Side-chain substitutions in a minibinder against A7TQS6

The site on the target, the protein with UniProt accession A7TQS6, posed a mixed chemical problem. Its aliphatic and aromatic side chains lay among many carboxylates and a few lysines, so a binder had to cover nonpolar surface while leaving charged groups paired or solvated.

Target sequence: MNEDGSVCNKILIAFQDNDQIANLKESVLGEVFRLDKANTNHDENIIKGLTWSTKYYEVRYDLYVDTFDDFEEWCKDLISSEYDDLREVLSGIIVIDSYTMEKDKIDQNKLLGQLGSVLQDKFFVFMNTNKDISQDVIDELNDDNSMQLTSDSGNSVEIINYHNVSNLKLNQYNEKIGFERVREIIDTCEWSGGHRVQTVEAKADSTDVDLESVFNRLKEARLKYLEIEDEDEREQFALEISNEFAEFLQ

Starting 100-residue minibinder: MSTEELMEELQRLYEEARSTDDPEKFRELLERMLELAQEAMELAENTEDPELREEYREAMERLIKMIQRAIDAVDNGDLKRARRLLMWIEIFMDLYEELF

Helix 4 of the starting binder laid Met87, Trp88, Ile91 and Leu95 across a target patch that included Ile46, Tyr64, Tyr83, Leu86 and Val89. Basic residues on binder helices 3 and 4 met the surrounding acids. All structures and binding outcomes were computational estimates, and none was measured.

1. With tryptophan in place of Tyr14 and leucine in place of Phe92, the mutant far outperformed the starting design in predicted binding. On helix 1, Trp14 rested against target Ile46, which tyrosine had only grazed. On helix 4, Leu92 kept the contact with target Asp85 and also reached Leu86. Better nonpolar coverage was a plausible cause, although neither substitution was isolated. This mutant became the working design.

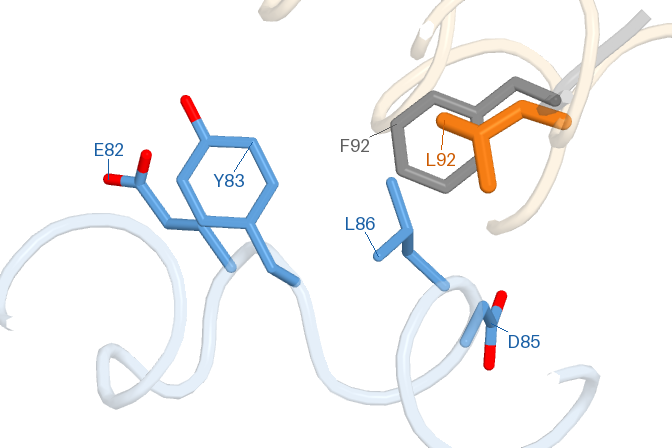
Leucine in place of Phe92 near target Tyr83, Asp85 and Leu86, with the old side chain gray, the new one orange and target residues blue. Each close-up shows one of several predicted models, with close polar atoms joined by dashes; the text follows the consensus of the predictions, so the two can differ.

2. For leucine in place of Met66, methionine in place of Leu85 and glutamate in place of Asp94, the computed result was parity with the working design. Leu66 lay against target Tyr83 as methionine had, and binder position 85 stayed peripheral. The longer Glu94 added a salt bridge to target Lys48 but remained near the like charge of Asp62. None was kept.

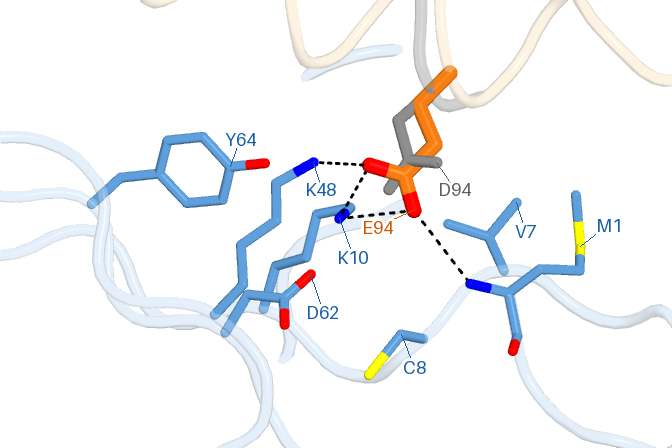
Glutamate in place of Asp94, with target Met1, Lys10, Lys48 and Asp62.

3. Bearing glutamate in place of Gln11, lysine in place of Glu15 and leucine in place of Glu90, the binder was predicted to bind more strongly. Binder positions 11 and 15 made no persistent target contact before or after, and Leu90 gave up a salt bridge to target Lys48 and a hydrogen bond to Tyr64. Helix 3 gained contacts with target Ser80 and Glu82, but the local changes did not explain the improvement. All three substitutions were carried forward.

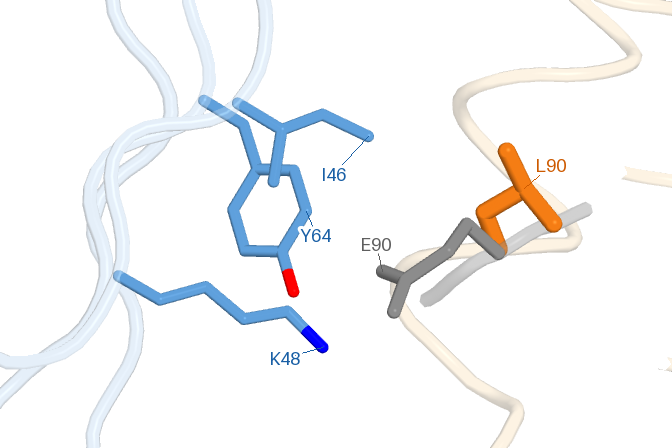
Leucine in place of Glu90, with target Ile46, Lys48 and Tyr64.

4. For phenylalanine in place of Trp88, the prediction was essentially no change in affinity. The smaller ring retained target Tyr83 and Leu86 but lost Trp74, Asp77, Leu78 and a hydrogen bond to Asp66, and the binder shifted on the target. The retained contacts may have been the more important ones. Trp88 stayed.

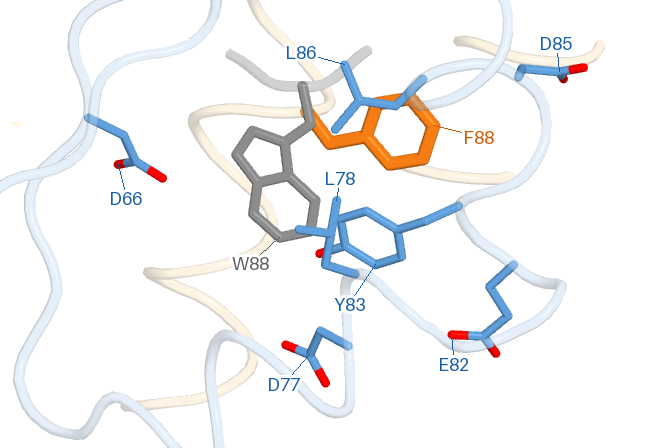
Phenylalanine in place of Trp88, with target Asp66, Leu78, Tyr83 and Leu86.

5. The mutant with glutamate in place of Leu90 and isoleucine in place of Leu95 was modelled as a weaker binder. Glu90 recovered its bonds to target Lys48 and Tyr64, whereas Ile95 lost touch with target Val7 and helix 3 lost its packing against target Glu82. The decline could not be assigned to either substitution, and both were discarded.

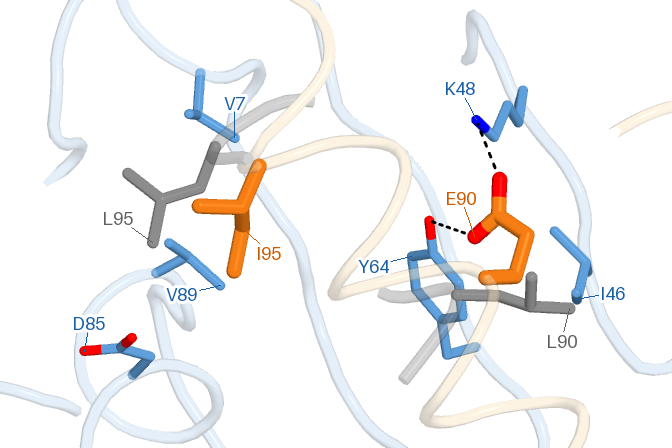
Isoleucine in place of Leu95 and glutamate in place of Leu90, with target Val7, Lys48, Tyr64 and Val89.

6. With glutamine in place of Glu11, tyrosine in place of Arg18, arginine in place of Lys80 and glutamate in place of Leu90, predicted binding paralleled that of the working design. Tyr18 hydrogen-bonded to the target backbone at Asn45 and Ile46, Arg80 added packing to the existing salt bridges with target Asp17 and Asp69, and Glu90 paired with target Lys48. Lost packing at target Glu82 may have offset these additions. The mutant was set aside.

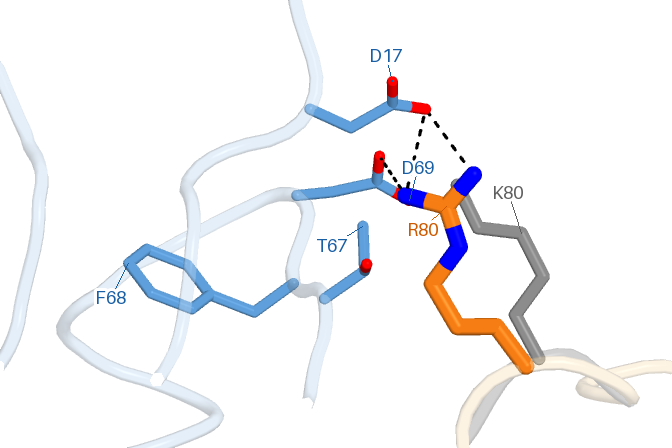
Arginine in place of Lys80, with target Asp17, Thr67 and Asp69.

7. For phenylalanine in place of Met66, glutamate in place of Asp94 and isoleucine in place of Leu95, computed binding was about level with the working design. Phe66 exchanged target Glu82 for Leu86, and Glu94 traded a backbone hydrogen bond at target Cys8 for a salt bridge to Lys48, while coming close to Asp62. Ile95 touched the same residues as leucine. The exchanges apparently balanced, and none was retained.

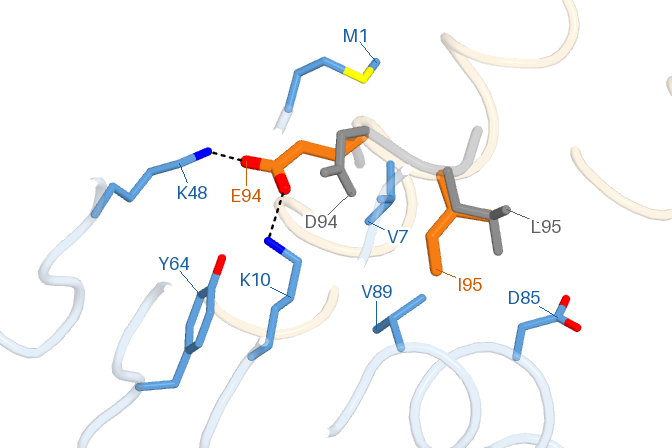
Glutamate in place of Asp94 and isoleucine in place of Leu95, with target Val7, Lys10, Lys48 and Val89.

8. Carrying glutamate in place of Lys15, tyrosine in place of Arg18 and aspartate in place of Ser19, the binder was expected to bind with similar strength. Tyr18 preserved the contact with target Ile46 and added a hydrogen bond to Asp43. Neither new acid engaged the target consistently, which may explain why the extra negative charge was tolerated. The working design was unchanged.

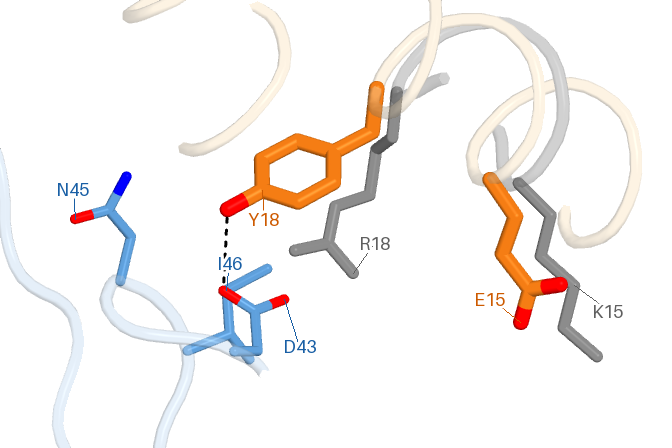
Tyrosine in place of Arg18 and glutamate in place of Lys15, with target Asp43, Asn45 and Ile46.

9. This mutant combined tyrosine in place of Arg18, phenylalanine in place of Met66, arginine in place of Lys80, and glutamate in place of both Leu90 and Asp94. The predicted outcome was a slight gain of affinity. Tyr18 bonded to the target backbone at Asn45 and Ile46, Phe66 reached target Leu86, and Arg80 lay against target Asp17 and Thr67. Both glutamates paired with target Lys48. Each substitution had appeared earlier in a mutant that brought no gain, so the small benefit may have depended on their combination. All five entered the working design.

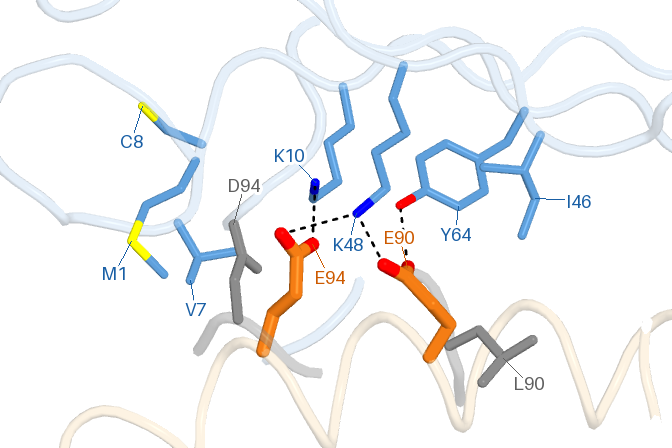
Glutamate in place of both Asp94 and Leu90, with target Lys10, Ile46, Lys48 and Tyr64.

10. The mutant with tyrosine in place of Leu85 behaved computationally much like the working design. Leucine had only brushed target Tyr83, and the larger ring merely skimmed Tyr83 and Asp77, suggesting that this helix 4 position had little surface to cover. Leucine was retained.

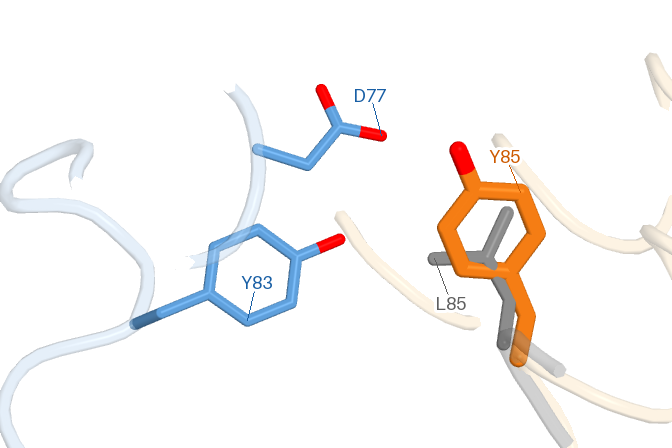
Tyrosine in place of Leu85, with target Asp77 and Tyr83.

11. With leucine in place of Thr20 and tyrosine in place of Leu85, modelled binding roughly matched that of the working design. Binder position 20, in a loop, had no lasting target contact with either side chain, and Tyr85 again made only glancing contact with target Tyr83. Neither was adopted.

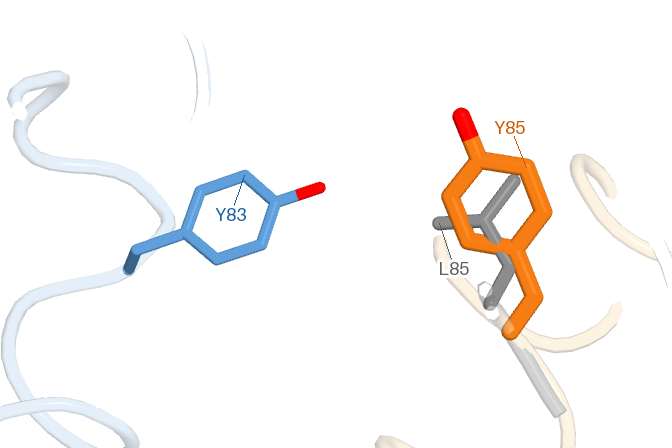
Tyrosine in place of Leu85, beside target Tyr83.

12. For isoleucine in place of Leu95 alone, the predicted result was parity. Isoleucine kept target Val7 and Val89 and added Asp85, so either isomer seemed able to cover these valines. Leu95 remained.

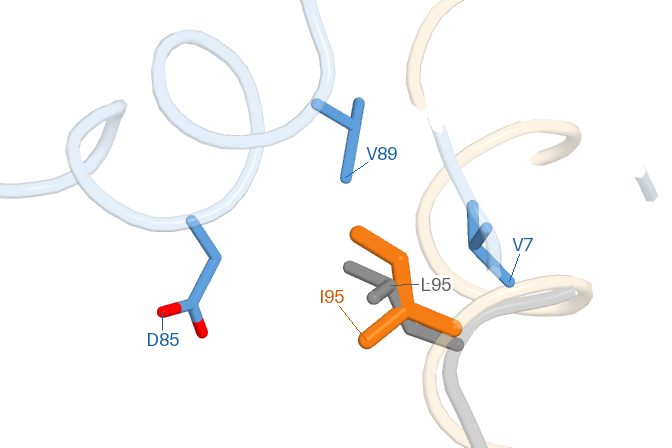
Isoleucine in place of Leu95, with target Val7, Asp85 and Val89.

13. Bearing tyrosine in place of Trp14, the binder was computed to bind about as strongly as before, although its contact with target Ile46 became marginal. This reversion pointed to Leu92 as the likelier source of the first mutant's large gain, but the surrounding design had since changed. Trp14 was kept.

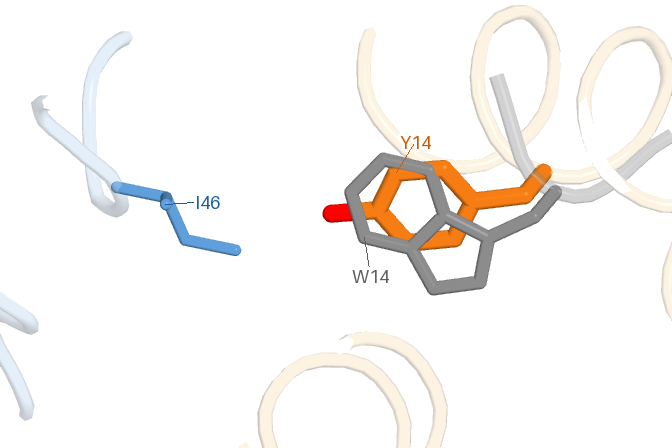
Tyrosine in place of Trp14, beside target Ile46.

14. For arginine in place of Tyr18, leucine in place of Ile91 and isoleucine in place of Leu95, predicted affinity was little changed. Arg18 lost the hydrogen bonds to the target backbone, while Leu91 added target Val89 and Ile95 added target Leu86. The extra nonpolar contact may have compensated for that loss. None was carried forward.

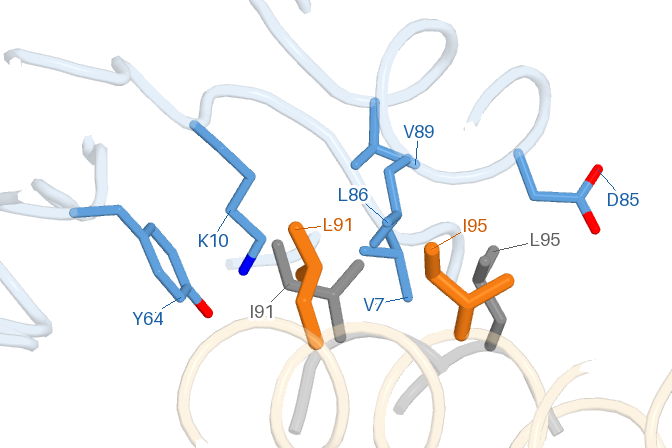
Leucine in place of Ile91 and isoleucine in place of Leu95, with target Val7, Tyr64, Leu86 and Val89.

The best design overall was mutant 9, which had a confidently modelled interface and far better predicted binding than the start. It differed from the start by Glu11, Trp14, Lys15, Tyr18, Phe66, Arg80, Leu92 and Glu94.

Final sequence: MSTEELMEELERLWKEAYSTDDPEKFRELLERMLELAQEAMELAENTEDPELREEYREAMERLIKFIQRAIDAVDNGDLRRARRLLMWIEILMELYEELF

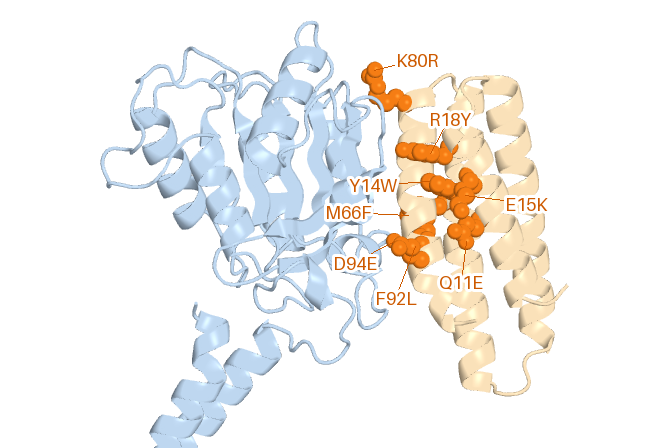
The final complex, with the target pale blue, the binder pale orange and side chains that differ from the start as orange spheres.

Taken together, the predictions favored a nonpolar face on binder helix 4, made of Met87, an aromatic residue at 88, leucine or isoleucine at 91 and 95, and leucine at 92. This face covered target Tyr64, Tyr83, Leu86 and their neighbors. Binder Phe66 extended it, and aromatic residues at 14 and 18 met target Ile46, although neither Trp14 nor Tyr18 appeared essential.

Around that core, the favored design matched charges locally. Basic residues at binder positions 62, 65, 69, 80, 81 and 84 faced target acids, and glutamates at 90 and 94 faced target lysines. The Glu90 salt bridge was dispensable in one background, and Met87 and most of the basic positions were never varied, so their roles rested on modelled contacts alone. The predictions gave no reason to enlarge binder positions 20 or 85. The one change they disfavored was introducing Glu90 and Ile95 together into mutant 3, a pair later tolerated in the final background, so added contacts alone were a poor guide to predicted affinity.